A tryptophan in a helix, sharing a surface with two consecutive methionines and several charged residues, marks the site considered here on a DUF6508 domain-containing protein from Methanomicrobiaceae. The binder is a nanobody of 124 residues. All structures and binding outcomes are computational predictions, and none comes from an assay.

Target sequence: MHRESEIPTPENFEAVLAYRGQLDGAAILKGYEEEIRETGTCPPVNEFIRMLYDNNWLINTRWQGWADETTGYFEKPSLLCVAETETIRRILTVHVRIDRMMPGEIADIIKKGYMLSIVNRIEEIYDI

Starting nanobody: DVQLVESGGGLVQPGGSLRLSCAASGFVINVNVMGWFRQAPGKEREFIGAISTNSGSTYYAVSEKGRFTISRDNSKNTLYLQMNSLRPEDTAVYYCAAWEDGISAADPDNWDYWGQGTLVTVSS

Numbering runs sequentially along each chain and follows no antibody scheme. Each mutant is built on, and compared with, the parent sequence, meaning the best design so far.

Asn32His, in CDR1, renders the binder less sticky toward the target in the prediction. Neither this mutant nor the starting nanobody can be placed reliably on the target, so contacts cannot explain the difference.

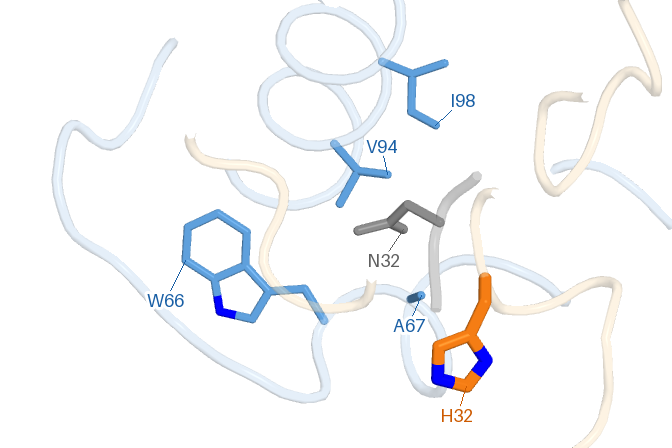
Asn32His, with the old side chain gray, the new one orange, and target residues Trp66, Ala67, Val94 and Ile98 blue. Here and below, any dashes link polar atoms that lie close in one sampled model; some don't hold up in repeat predictions, and the text doesn't count them.

With Asn32Leu and the CDR2 edit Asn54Val in place, the target is predicted to be engaged far better. A defined complex appears, in which Leu32 rests against target Trp66, Ala67, Val94 and Ile98, and Val54 against target Thr70, Phe74, His95 and Ile98. Aliphatic side chains probably suit this largely nonpolar surface better than amides, which are costly to strip of water. Neither edit can be credited alone, and both enter the parent sequence.

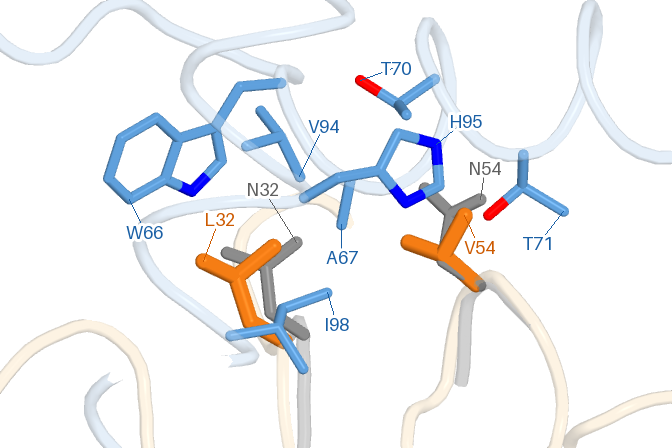
Asn32Leu and Asn54Val beside target Trp66, Thr70, Val94 and Ile98.

In the Ala50Leu and Val54Leu mutant, modelled recognition is far poorer. Binder Ala50 only grazes target Met102 and Val54 is already well surrounded, whereas with two leucines no reliable binding mode remains. Crowding at either position is plausible, and neither edit is kept.

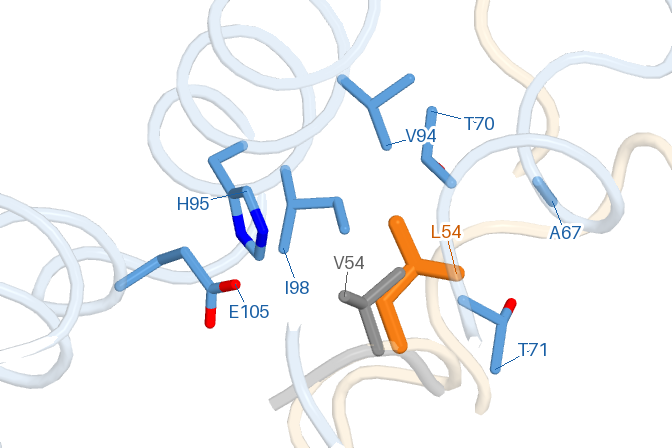
Val54Leu among target Thr70, Thr71, His95 and Ile98.

Val33Met brings a large impairment of predicted binding and is discarded. Valine contacts target Ile98, Met101 and Met102, but methionine misses Met101. The backbone hydrogen bond from binder Ala105 to Met101 also disappears, as does the packing of binder Ser52 and Val54 on target Met102 and Phe74, respectively. The longer side chain seems to unsettle its neighbours more than new contacts from binder Phe47 and Tyr59 can offset.

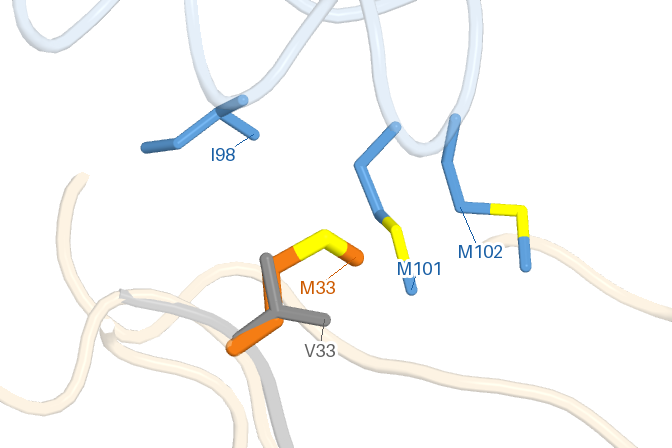
Val33Met against target Ile98, Met101 and Met102.

As a result of Val33Met with Ser55Val, much predicted affinity is lost. Met33 now misses target Ile98. Val55 touches target Phe74, Glu105 and Ile109, but lacks serine's hydrogen bond to Glu105 and its backbone bond to target Lys112. Since Val33Met is damaging alone, the cost of Ser55Val is uncertain. The parent sequence stands.

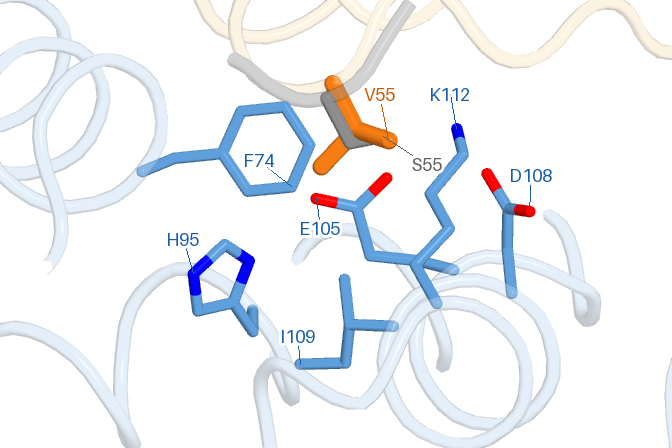
Ser55Val near target Phe74, Glu105, Ile109 and Lys112.

Ile29Phe and Ser55Leu render the modelled binder far less sticky and are dropped. Phe29 preserves the backbone bonds to target Ala67 and Asp68 and additionally reaches target Gln64. Leu55 gives up serine's hydrogen bonds and lies against target Glu105 and Asp108, while nearby CDR2 packing thins. Covering carboxylates with hydrocarbon may be the larger penalty, although the edits are not separated.

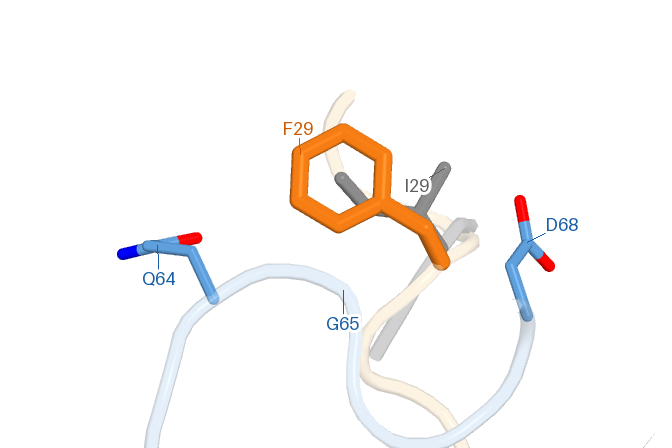
Ile29Phe beside target Gln64, Gly65 and Asp68.

With Val33Met and the CDR3 edit Ile103Gln in place, predicted engagement is far worse than for the parent sequence, which is retained. Met33 again lacks contact with target Met101. Binder position 103 stays marginal, brushing target Arg62 instead of Arg100 and Met101, so the methionine could account for the decline.

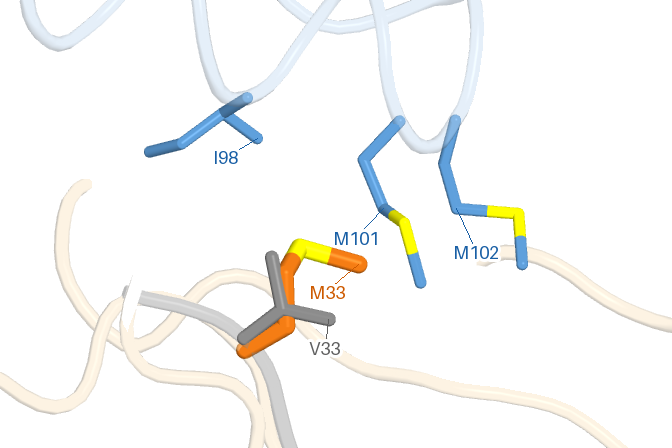
Val33Met with target Ile98, Met101 and Met102.

In the Leu32Ser and Val54Met mutant, computed recognition is far poorer. Of leucine's partners, Ser32 keeps only target Ile98, and neighbouring CDR1 hydrogen bonds to target Gln64, Trp66 and Ala67 vanish. Met54 gains target Ala67, Thr71 and Val94 but leaves Phe74 and His95. Leucine may therefore help to seat the whole loop, and both edits are rejected.

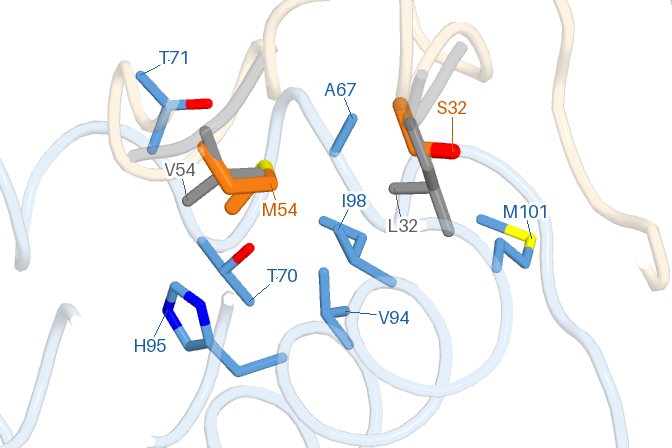
Leu32Ser and Val54Met near target Ala67, Thr70, Val94 and Ile98.

Ser55Met and Ser57Lys together bring a large predicted impairment and are set aside. Both serines hydrogen bond to target Glu105, and Ser57 also to target Asp108. Met55 packs broadly and Lys57 forms a salt bridge with Asp108, yet the bonds to Glu105 are lost, including that from binder Ser52. An added charge pair apparently cannot replace this network of small hydroxyl groups.

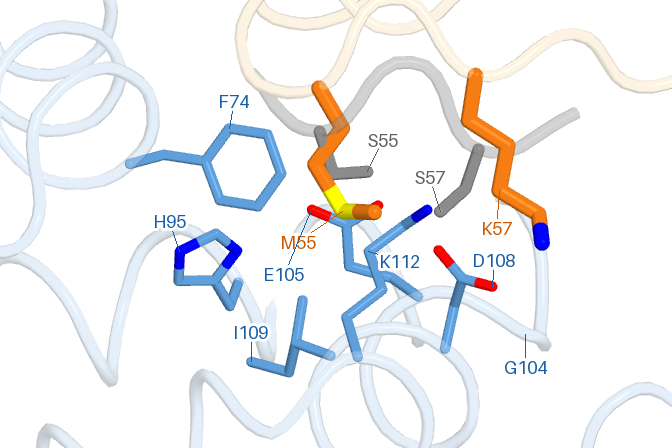
Ser55Met and Ser57Lys facing target Phe74, Glu105, Asp108 and Lys112.

As a result of Val54Thr and Ala105Phe, computed affinity falls steeply. Thr54 hydrogen bonds to target Glu105 but releases Phe74 and His95. Binder Phe105 leans on target Arg100 and forfeits alanine's backbone bond to target Met101, while the salt bridge from binder Asp101 to Arg100 breaks. Either the added polarity or the added bulk could be responsible, and neither is carried forward.

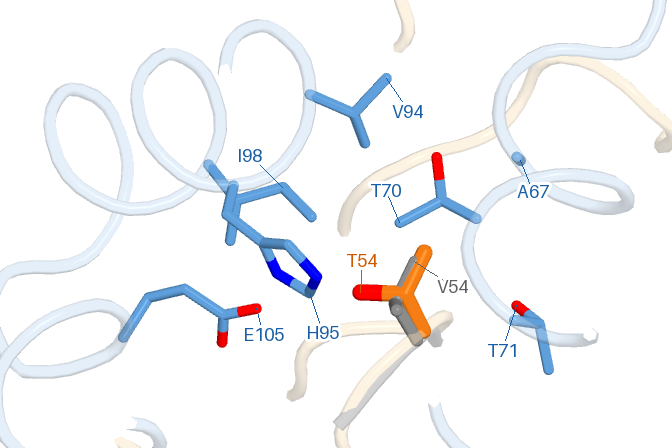
Val54Thr among target Thr70, His95, Ile98 and Glu105.

Leu32Ile and Val33Asp leave the binder far less sticky in the prediction, so the parent sequence stays. The mutant has no dependable placement from which to read contacts. Aspartate would bring a charge to where valine meets target Ile98, Met101 and Met102, a likely penalty, though isoleucine's different branching may contribute.

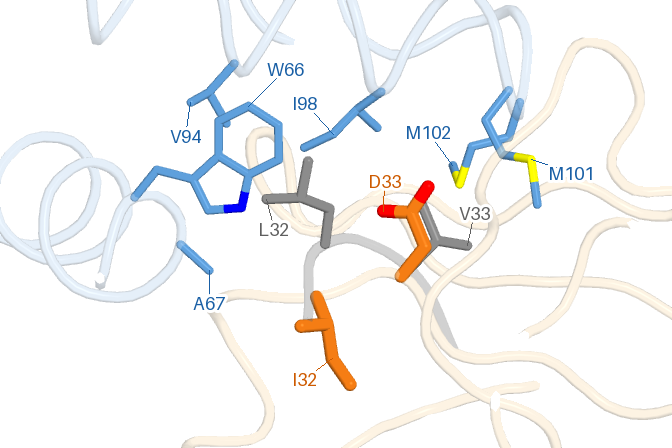
Leu32Ile and Val33Asp laid onto the earlier design's pose, with target Trp66, Ile98, Met101 and Met102.

With Ile29Gly and Ile103Gly in place, the target is predicted to be engaged better. Gly29 gives up packing on target Gly65 and Asp68, but its backbone bonds now reach target Trp66 as well as Ala67 and Asp68. Binder position 103 makes little contact before or after. Glycine may let CDR1 fit more closely, and the CDR3 isoleucine may simply be dispensable. The pair joins the parent sequence.

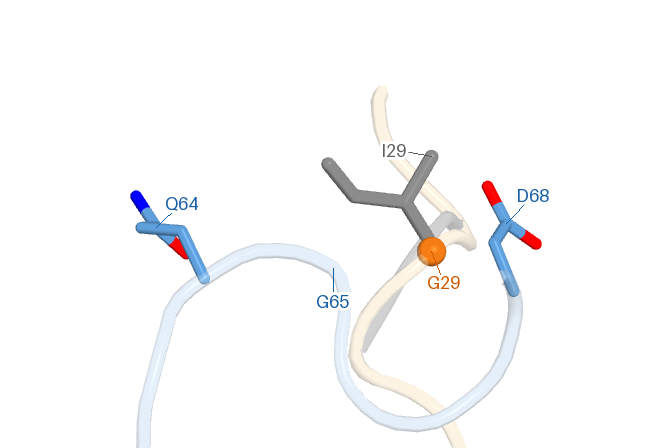
Ile29Gly beside target Gln64, Gly65 and Asp68.

In the Ser52Tyr mutant, predicted recognition is far poorer. Serine touches target Met102 and hydrogen bonds to Glu105. Tyrosine spreads further and bonds to the backbone of target Met102 and Pro103, but the Glu105 bond is lost, along with the contact between binder Tyr59 and Pro103. The ring probably disturbs a fit suited to a small residue, and serine stays.

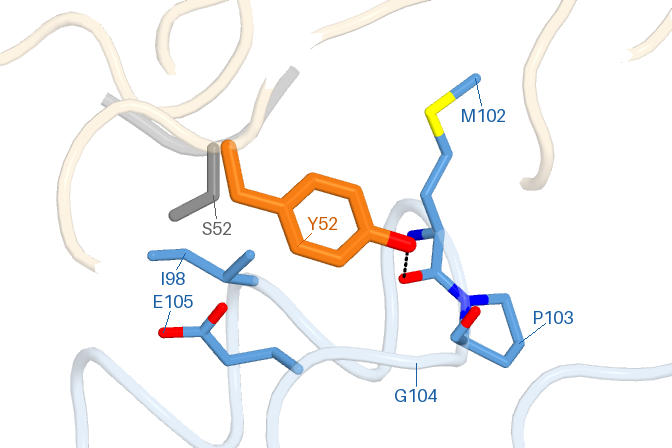
Ser52Tyr against target Ile98, Met102, Pro103 and Glu105.

When Ala50Phe accompanies Ser52Tyr, a large impairment of modelled binding follows. Phe50 reaches target Met101 and Met102, and Tyr52 hydrogen bonds to target His95 and Glu105. However, the binder shifts, and its Gly29 loses all backbone pairing with the target, although its Asn30 picks up target Asp68. The two rings appear to push CDR1 out of register, and they are not kept.

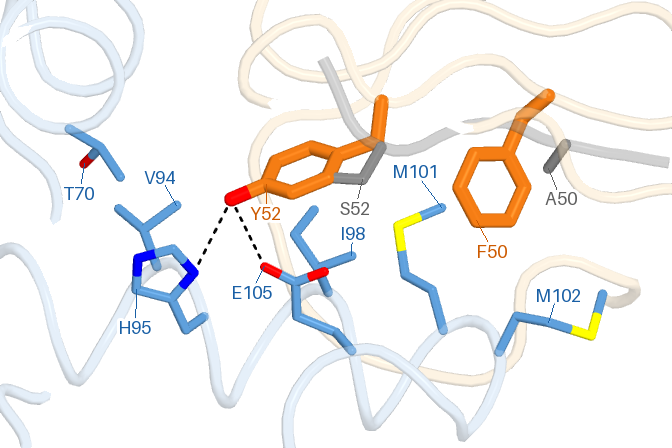
Ala50Phe and Ser52Tyr near target His95, Met101, Met102 and Glu105.

As a result of Trp99Ile, in CDR3, predicted affinity is gained, and the edit enters the parent sequence. Both side chains contact target Met101, but that methionine now meets binder Leu32 and no longer packs with binder Ala105 and Trp111. The backbone of binder Gly102 gains a hydrogen bond to target Arg100, while Gly29 loses its bond to target Trp66. The smaller residue may allow the loops to settle more favorably around Met101.

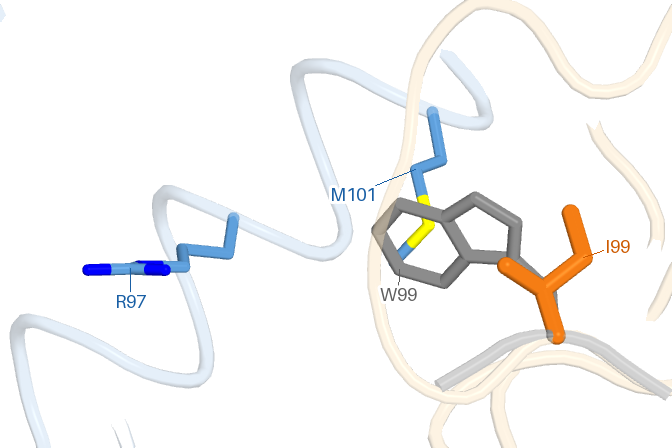
Trp99Ile beside target Arg97 and Met101.

Gly102Ile renders the modelled binder less sticky and is not adopted. Isoleucine only brushes target Met101, and glycine's backbone bond to target Arg100 is gone. Binder Asp101 also switches its salt bridge from Arg100 to target Arg62, suggesting that glycine permits a loop shape that a branched residue resists.

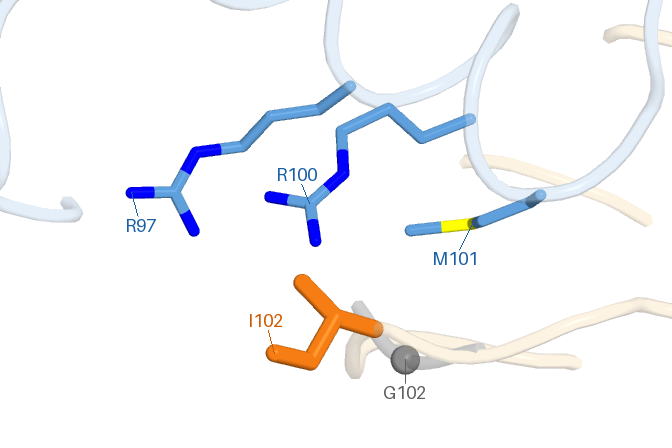
Gly102Ile near target Arg97, Arg100 and Met101.

With Phe27Tyr and Thr58Phe in place, the target is predicted to be engaged about as well as by the parent sequence, which is retained. Tyr27 turns a glancing contact into a hydrogen bond with the backbone of target Gly65, while binder position 58 remains at the fringe of target Met102. Any gain may be offset by binder Val54 losing touch with target Phe74.

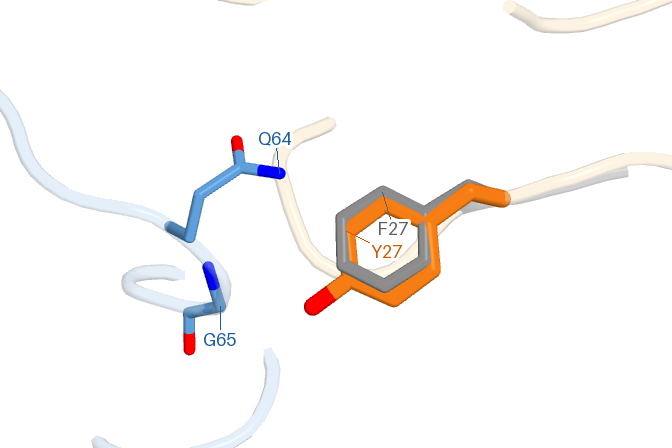
Phe27Tyr beside target Gln64 and Gly65.

The best design overall carries Ile29Gly, Asn32Leu, Asn54Val, Trp99Ile and Ile103Gly. It is predicted to bind far better than the start, through a confidently modelled interface.

Final nanobody: DVQLVESGGGLVQPGGSLRLSCAASGFVGNVLVMGWFRQAPGKEREFIGAISTVSGSTYYAVSEKGRFTISRDNSKNTLYLQMNSLRPEDTAVYYCAAIEDGGSAADPDNWDYWGQGTLVTVSS

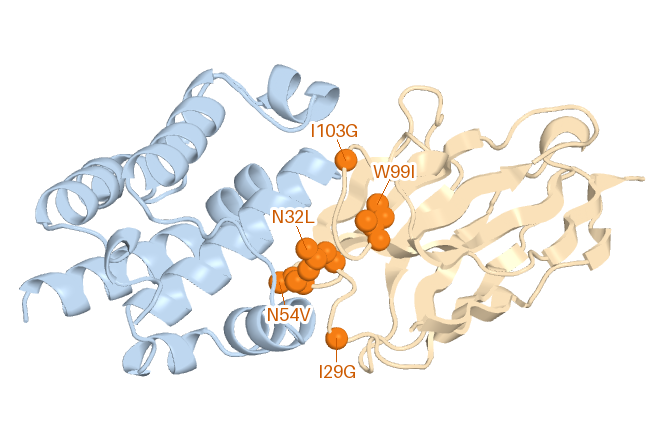
The final complex, with the target pale blue, the binder pale orange and side chains that differ from the start as orange spheres.

Against this target, the predictions favor a core of moderately sized aliphatic side chains. Binder Leu32, Val33, Val54 and Ile99 together cover target Trp66, Phe74, Val94, Ile98, Met101 and Met102. Beside this core, the small hydroxyl residues at binder positions 52, 55 and 57 satisfy target Glu105, with Ser57 also serving Asp108, while binder Glu100 and Asp101 pair with target Arg62, Arg97 and Arg100. Binder Gly29, Gly102 and Ala105 hydrogen bond through their backbones and appear best kept small.

The predictions disfavor methionine at binder position 33, tyrosine at 52 and isoleucine at 102. Less directly, the paired edits argue against polar or charged residues in the aliphatic core, longer side chains at 50 and 54, and hydrophobic replacements for Ser55. Additional contacts offer little predicted benefit when they displace the hydrogen bonds and packing already in place.